# Side-chain chemistry at the interface of a minibinder and a MarR regulator

A largely helical protein surface on which aliphatic, polar and charged groups lie close together poses a problem of desolvation: a binder must displace water from it and pay for every polar group it buries. The target here is such a protein, a DNA-binding MarR family transcriptional regulator from Brevundimonas, and its partner is a 66-residue minibinder with two helices.

Target sequence: MDQMLDRLLSDDDLAGPAVQALQIVEAAGRRGLRQCALAESVSLPAGTVSRLVDTLVKGDLVSRRPHPTDRRVTMLALTAAGGRRLDRRRADYGRLADALTPQAAEALRVVSPLLDLIAETLARSVKSEAA

Starting binder: SARRVRQALSRFFEPAERRLIRPARRQGDGELERDIRIVMAVLRDRFNEAFARAVFRAENEEDDED

Folding the sequences together gives this model.
Amino acid sequence: MDQMLDRLLSDDDLAGPAVQALQIVEAAGRRGLRQCALAESVSLPAGTVSRLVDTLVKGDLVSRRPHPTDRRVTMLALTAAGGRRLDRRRADYGRLADALTPQAAEALRVVSPLLDLIAETLARSVKSEAA
Amino acid sequence: SARRVRQALSRFFEPAERRLIRPARRQGDGELERDIRIVMAVLRDRFNEAFARAVFRAENEEDDED
């Protein structure tokens, strides 16, 4: 338990940006995500994102393909292995949450929906600034 | 921008070491310290996931209108 917590907090297998990138590509679903949109979402330079994506593709967590109507545009999609990696991460966080005292588990349960609302509100703000 | 949002989130979650975890450690309450570390990790991950979904859901809605 303590070793798993230390690993998750230290970004053991994937750097923080790599995990964030996978989560964004997953959210895009089967439609996929333009690589430039990923760069905007993680707020990293295009060259940094390109190297990050290369690493994820080499690890078989993300696939690249041309955009259906503009082959100069690169589309990113999550592979089955990428999905399993994120599912394993979610399961690890679930086991951590199961180890909480009852008081802490209740606090987490109460706060989580408010955090979701804050995240959604801030996401709309990013879209509004881009427009 | 996404940069400003990401930086604000770091400033929200980053103080937990100083404000919550270190005080629990100083009191010798290892169970409280572990609980705080777990809660902060889970909340940070949940927030990042909810943000990713919300940003991309809004973009998909615009694409569908084309």

None of these binders has been made or assayed; all structures and binding effects are predictions. Each mutant is built on, and compared with, the running best, initially the starting design. Mutations are always in the binder, and target residues are identified as such.

## The face of helix 2

Glu31 to Ser with Phe47 to Lys is predicted to bind more weakly than the running best. In the starting design, Glu31 rests against target Thr101, and Phe47 against target Ile118, Ala119 and Leu122. The mutant cannot be placed reliably, so its contacts are unknown. A charge facing that nonpolar patch is a plausible cause, although the serine may contribute.

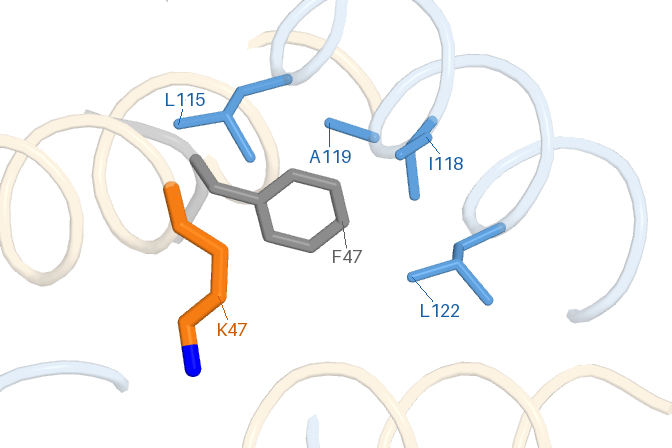
Phe47 to Lys beside target Leu115, Ile118, Ala119 and Leu122, with the old side chain gray, the new one orange and target residues blue. Only one of the repeated predictions is pictured each time, with dashes for its possible hydrogen bonds; the discussion ignores those that don't recur across predictions.

The combination of Ser1 to His, Ala41 to Phe, Ala52 to Thr and Phe56 to Trp is a predicted loss for binding. Originally, Ser1 makes a backbone hydrogen bond with target Glu129, Ala41 meets target Leu9, Ala52 meets target Gln23 and Ile24, and Phe56 covers target Ala27, Ala28 and Leu33. No dependable complex emerges for the mutant, and no single mutation can be blamed.

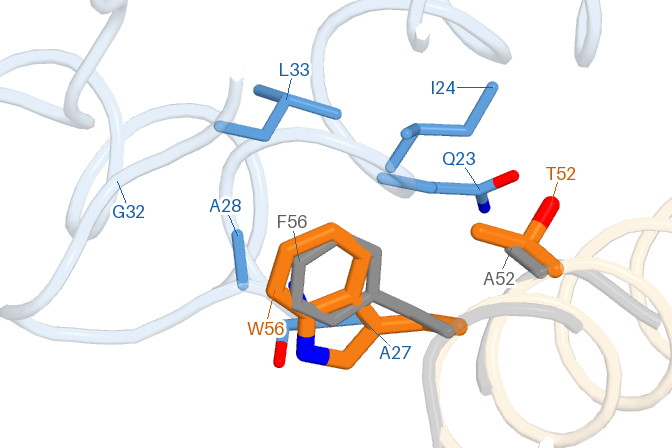
Phe56 to Trp and Ala52 to Thr, with target Gln23, Ile24, Ala27, Ala28 and Leu33.

The mutant carrying Ala50 to Pro and Glu62 to Leu shows reduced predicted binding. Ala50 lies against target Asp116, and Glu62 forms a salt bridge with target Lys127; how the mutant sits is uncertain. Proline lacks the amide hydrogen that a helix requires, so distortion of helix 2 is a likely explanation, perhaps compounded by removing the ion pair.

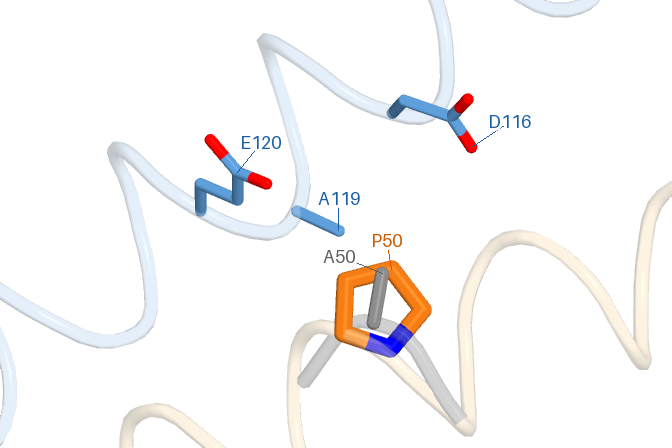
Ala50 to Pro, with target Asp116, Ala119 and Glu120.

## Helix 1 and the C-terminal tail

Against the running best, Val5 to Thr, Arg6 to His and Ala41 to Leu together are computed to be about equivalent. Thr5 keeps target Leu122 but loses Val126, and His6 gives up the hydrogen bond to the backbone of target Val42. On helix 2, Leu41 meets target Tyr93 instead of Leu9. The lost contacts appear either minor or compensated, and the mutations are not retained.

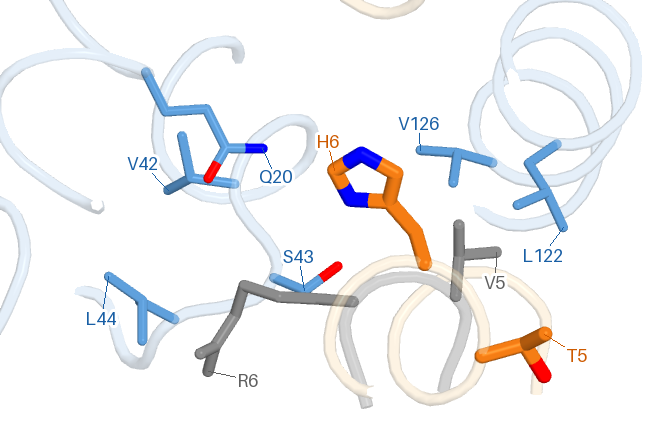
Arg6 to His and Val5 to Thr, with target Gln20, Val42, Leu122 and Val126.

Ala2 to Val with Ala58 to Asp is a predicted gain for binding. Where Ala2 only grazes the surface, the branched valine reaches target Ser41 and Val126. Asp58 abandons target Lys127, which now hydrogen-bonds to the backbone of binder Ala54. These additions may outweigh the contacts lost at binder Arg6, Ala50 and Phe56. Both mutations enter the running best.

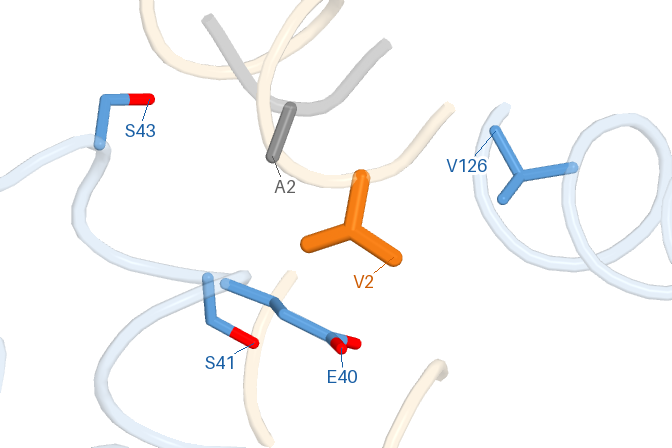
Ala2 to Val, with target Glu40, Ser41, Ser43 and Val126.

The mutant with Asn60 to Trp and Asp63 to Leu shows essentially unchanged binding in the model. Trp60 lies against target Arg31 in place of a hydrogen bond, apparently an even exchange, while position 63 has no lasting partner before or after. Neither is kept.

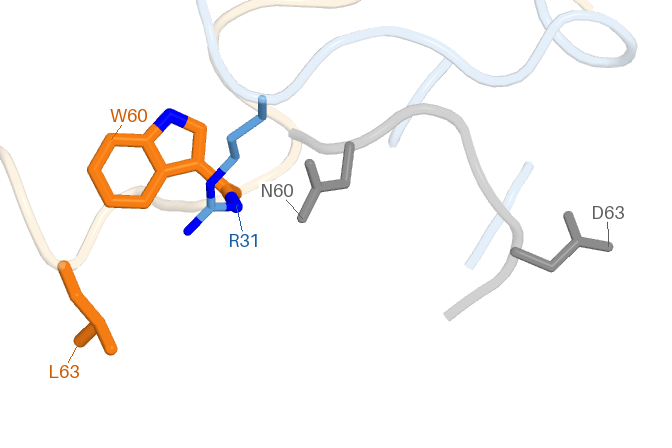
Asn60 to Trp and Asp63 to Leu, with target Arg31 and the old binder superimposed on the new pose.

Arg6 to Ala with Asp63 to Ala is predicted to roughly match the running best, which stands. By this stage Arg6 only brushes target Gln20, Ile24 and Ser41, and residue 63 remains unengaged, so shortening these side chains presumably removes little of value.

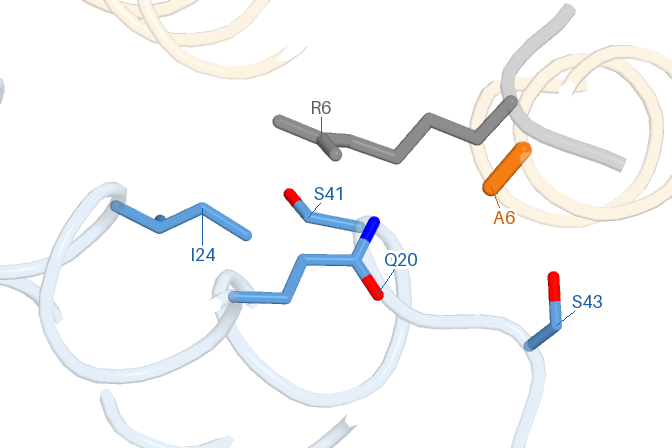
Arg6 to Ala, with target Gln20, Ile24, Ser41 and Ser43.

## The surface around target Gln23 and Ala27

Glu49 to Asn with Glu59 to Asp is binding-neutral by prediction and is set aside. Glu49 forms a salt bridge with target Arg90 but also lies near the like charge of target Glu26. The neutral amide removes attraction and repulsion together, and the two may cancel. Asp59 scarcely reaches target Arg31.

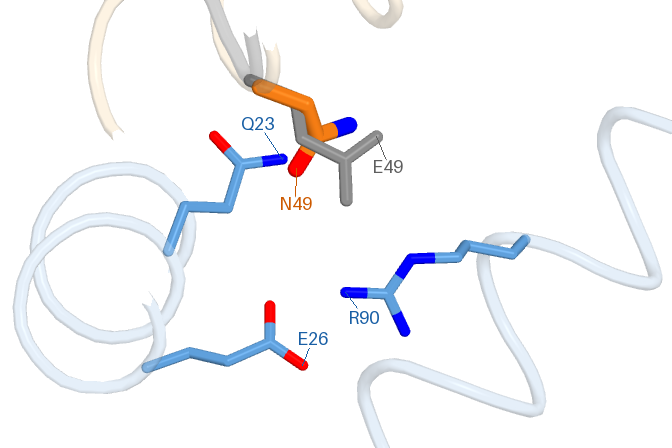
Glu49 to Asn, with target Gln23, Glu26 and Arg90.

The Arg44 to Phe and Phe56 to Tyr mutant shows about the same predicted binding and is not adopted. Tyr56 preserves the ring's contacts with target Ile24, Ala27 and Leu33 and hydrogen-bonds to target Ser41, while Phe44 loses the arginine's contact with target Leu14. The new bond may merely repay that loss, or the desolvation of the hydroxyl.

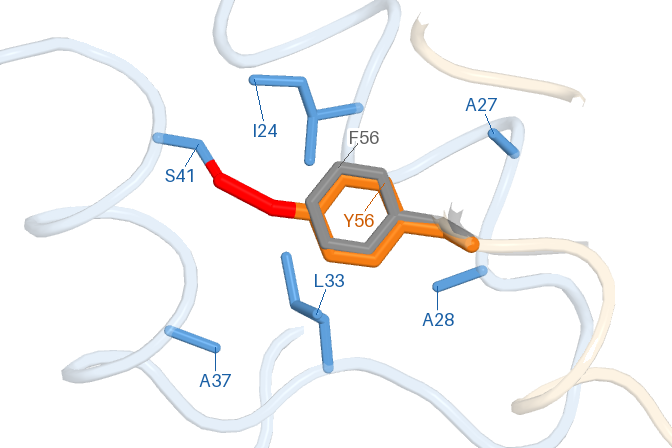
Phe56 to Tyr, with target Ile24, Ala27, Leu33 and Ser41.

Relative to the running best, Asp45 to Asn with Ala52 to Tyr is predicted to bind more strongly. Asn45 replaces the salt bridge to target Arg89 with a hydrogen bond and retains target Gln23 and Tyr93, so a charge seems unnecessary here. Tyr52 covers target Gln23 as well as Ile24, and binder Phe51 gains contact with target Val126. Broader packing may explain the gain, but the mutations are not tested apart. Both are carried forward.

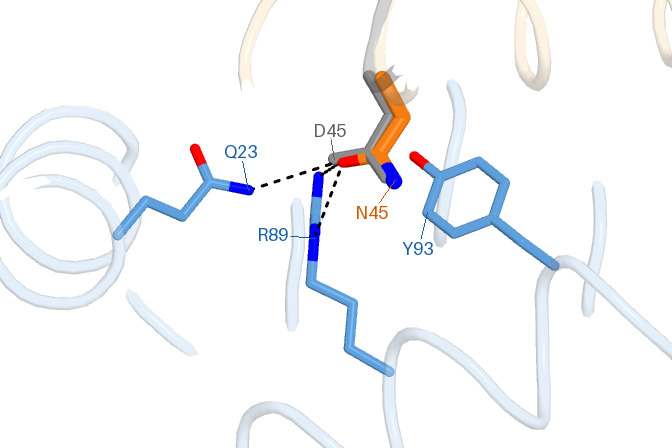
Asp45 to Asn, with target Gln23, Arg89 and Tyr93.

Arg57 to Gly with Glu65 to Ala is neutral for computed binding, leaving the running best in place. Residue 57 only skims target Ala27 in either form, and residue 65 has no persistent contact, consistent with a tail that contributes little.

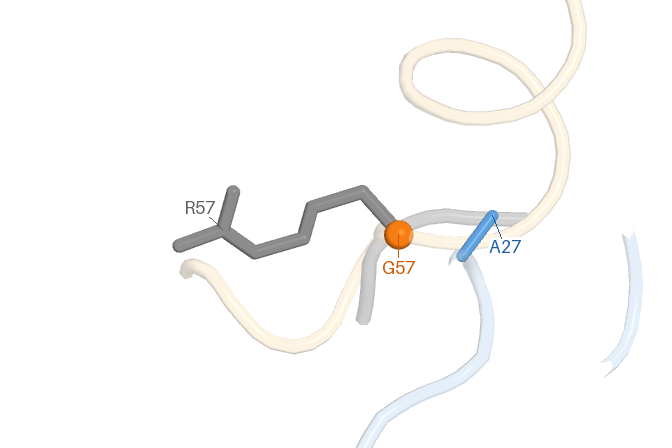
Arg57 to Gly, with target Ala27.

## The stretch from target Tyr93 to Glu120

The mutant bearing Asp35 to Arg and Arg46 to Asn shows reduced predicted binding. Asp35 nestles against target Leu100, Thr101 and Ala104 and hydrogen-bonds to both the backbone and the side chain of that threonine. Arginine, a long hydrogen-bond donor, hardly engages this loop. Asn46 loses both the packing against target Ser112 and the salt bridge to target Asp116. Either loss could account for the result.

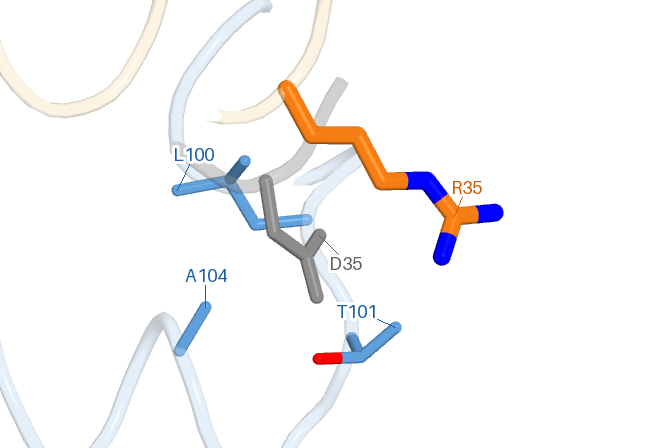
Asp35 to Arg, with target Leu100, Thr101 and Ala104.

Val42 to Leu, Ala50 to Arg and Asp66 to Ala together give stronger modelled binding than the running best. Valine reaches only target Leu108, whereas the longer leucine also meets target Tyr93 and Ala97. Arg50 forms salt bridges with target Asp116 and Glu120, acids one helical turn apart. Residue 66 stays unengaged, so fuller packing and charge complementarity are the likelier causes. All three mutations are retained.

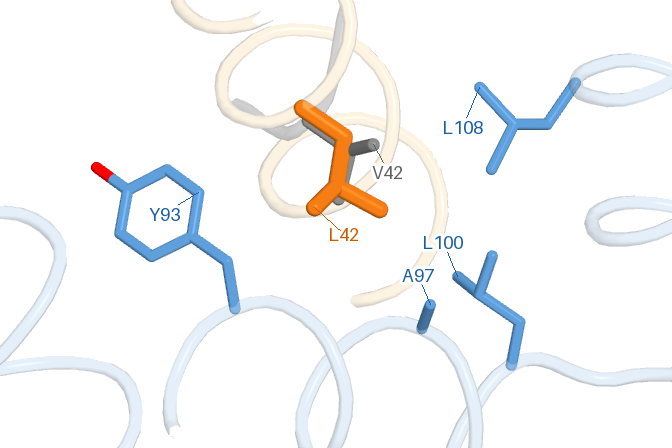
Val42 to Leu, with target Tyr93, Ala97, Leu100 and Leu108.

## The flanks of the interface

The set of Phe56 to Met, Glu59 to Phe and Asp64 to Ser is a predicted loss for binding. Met56 touches the same target residues as the ring, Ile24, Ala27 and Leu33; Phe59 only grazes that leucine, and residue 64 stays free. Binder Tyr52 loses its packing against target Gln23. The contacts explain this poorly, although a flexible methionine may fit less well than a rigid ring.

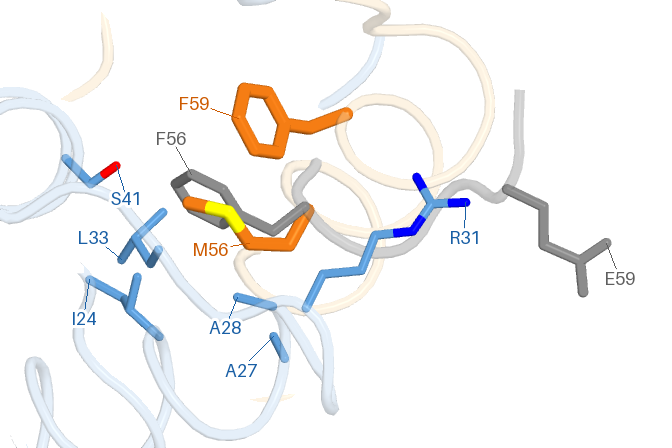
Phe56 to Met and Glu59 to Phe, with target Ile24, Ala27, Arg31 and Leu33.

The mutant combining Arg6 to Thr, Leu9 to Met, Arg57 to Gly and Asp64 to Tyr shows improved predicted binding and becomes the running best. None of the new side chains makes a firm contact, and Thr6 forfeits the hydrogen bonds that Arg6 by now makes to target Gln20 and Ser41. However, binder Arg3 gains hydrogen bonds to the backbone of target Ala39 and Val42, and binder Phe13 meets target Leu115. The benefit may therefore be indirect, through a resettling of helix 1.

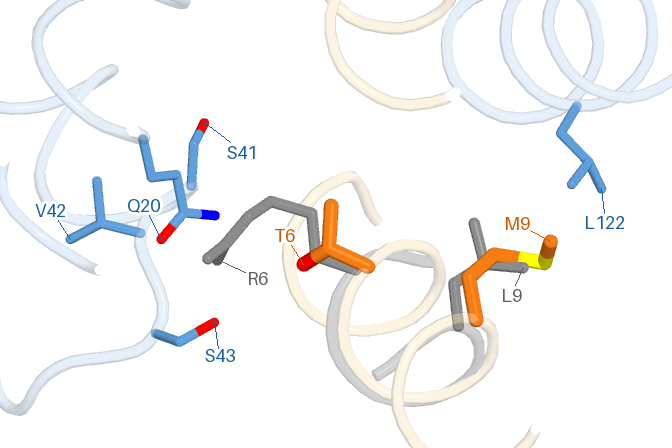
Arg6 to Thr and Leu9 to Met, with target Gln20, Ser41, Val42 and Leu122.

## Polar contacts along helix 2

Compared with the running best, Phe13 to Leu, Asn45 to Leu and Arg46 to Gln together are predicted to weaken binding. Leu13 no longer reaches target Leu115. Leu45 keeps target Tyr93 but cannot hydrogen-bond to target Gln23 or Arg89. Gln46 bonds to target Ser112 and Asp116 at the price of the salt bridge, and binder Leu43, Phe47 and Tyr52 each lose some packing. The new bonds apparently cannot cover these combined losses.

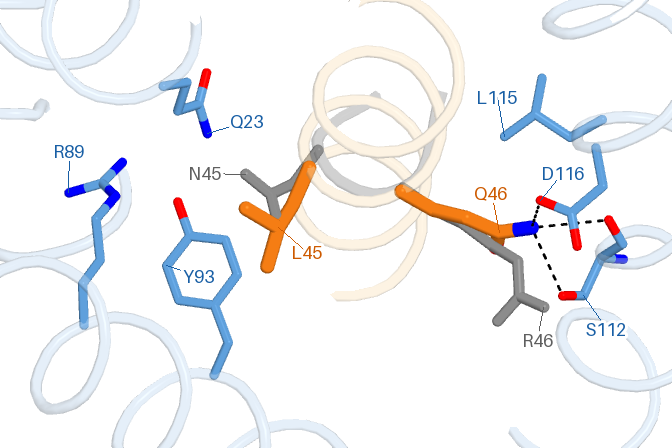
Arg46 to Gln and Asn45 to Leu, with target Gln23, Arg89, Tyr93, Ser112 and Asp116.

Thr6 to His with Ala54 to Asn is binding-neutral in the model and is not kept. His6 settles against target Gln20, Asn54 meets target Glu120, and binder Asp58 pairs with target Lys127. The added contacts bring no evident benefit, perhaps because water solvates these polar groups about as well.

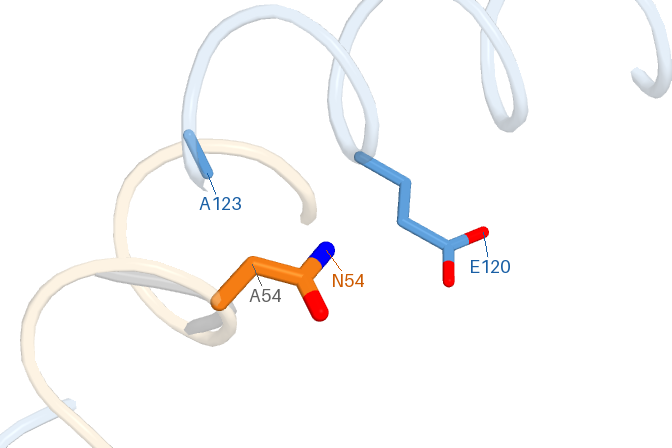
Ala54 to Asn, with target Glu120 and Ala123.

The Asp35 to Ala and Arg37 to Val mutant shows greatly reduced predicted binding. Ala35 loses all of the aspartate's packing and hydrogen bonding around target Thr101, and binder Glu31 also parts from that threonine. Val37 gains contact with target Leu5, where the arginine contributed little, so removal of Asp35 is the more probable cause.

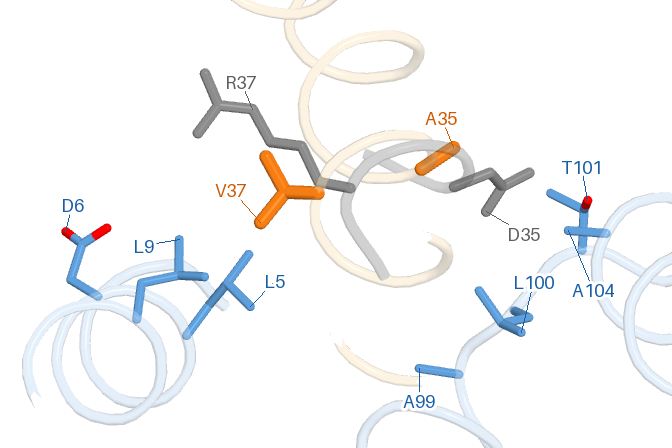
Asp35 to Ala and Arg37 to Val, with target Leu5, Leu100, Thr101 and Ala104.

## The interface as a whole

The best design overall is the mutant that introduces Thr6, Met9, Gly57 and Tyr64 while inheriting Val2, Leu42, Asn45, Arg50, Tyr52, Asp58 and Ala66. It is predicted to bind far better than the starting design, and its interface is modelled with confidence.

Final binder: SVRRVTQAMSRFFEPAERRLIRPARRQGDGELERDIRIVMALLRNRFNERFYRAVFGDENEEDYEA

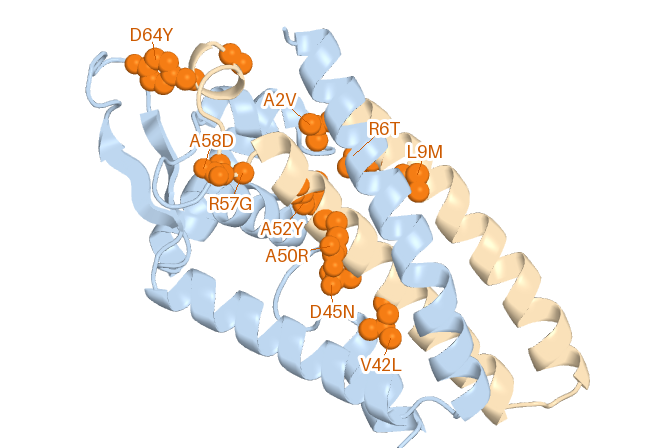
The whole final complex, with the target pale blue, the binder pale orange and side chains that differ from the start as orange spheres.

The predictions favor an interface carried mainly by helix 2. Binder Ile38, Val39, Leu42, Leu43, Phe47 and Phe51 form a nonpolar strip along the target's leucine-rich surface, with leucine reaching farther than valine at position 42. Aromatic rings suit the patch around target Ile24: tyrosine at binder position 52, and phenylalanine or tyrosine at 56. Helix 1 adds support through Val2, Arg3 and Phe13.

Among polar positions, they favor aspartate at 35 to accept hydrogen bonds from target Thr101, a hydrogen-bonding side chain such as asparagine at 45, and arginines at 46 and 50 facing target Asp116. Because the mutations come in groups, each preference remains an inference, with that for Asp35 supported by two different replacements.

The predictions disfavor replacing Asp35, neutralizing Arg46, placing a charge at 47 or putting proline within helix 2, and they give reason for caution with leucine at 45 and methionine or tryptophan at 56. Binder position 6 and much of the tail tolerate varied chemistry, and extra contacts there do not by themselves promise stronger predicted binding.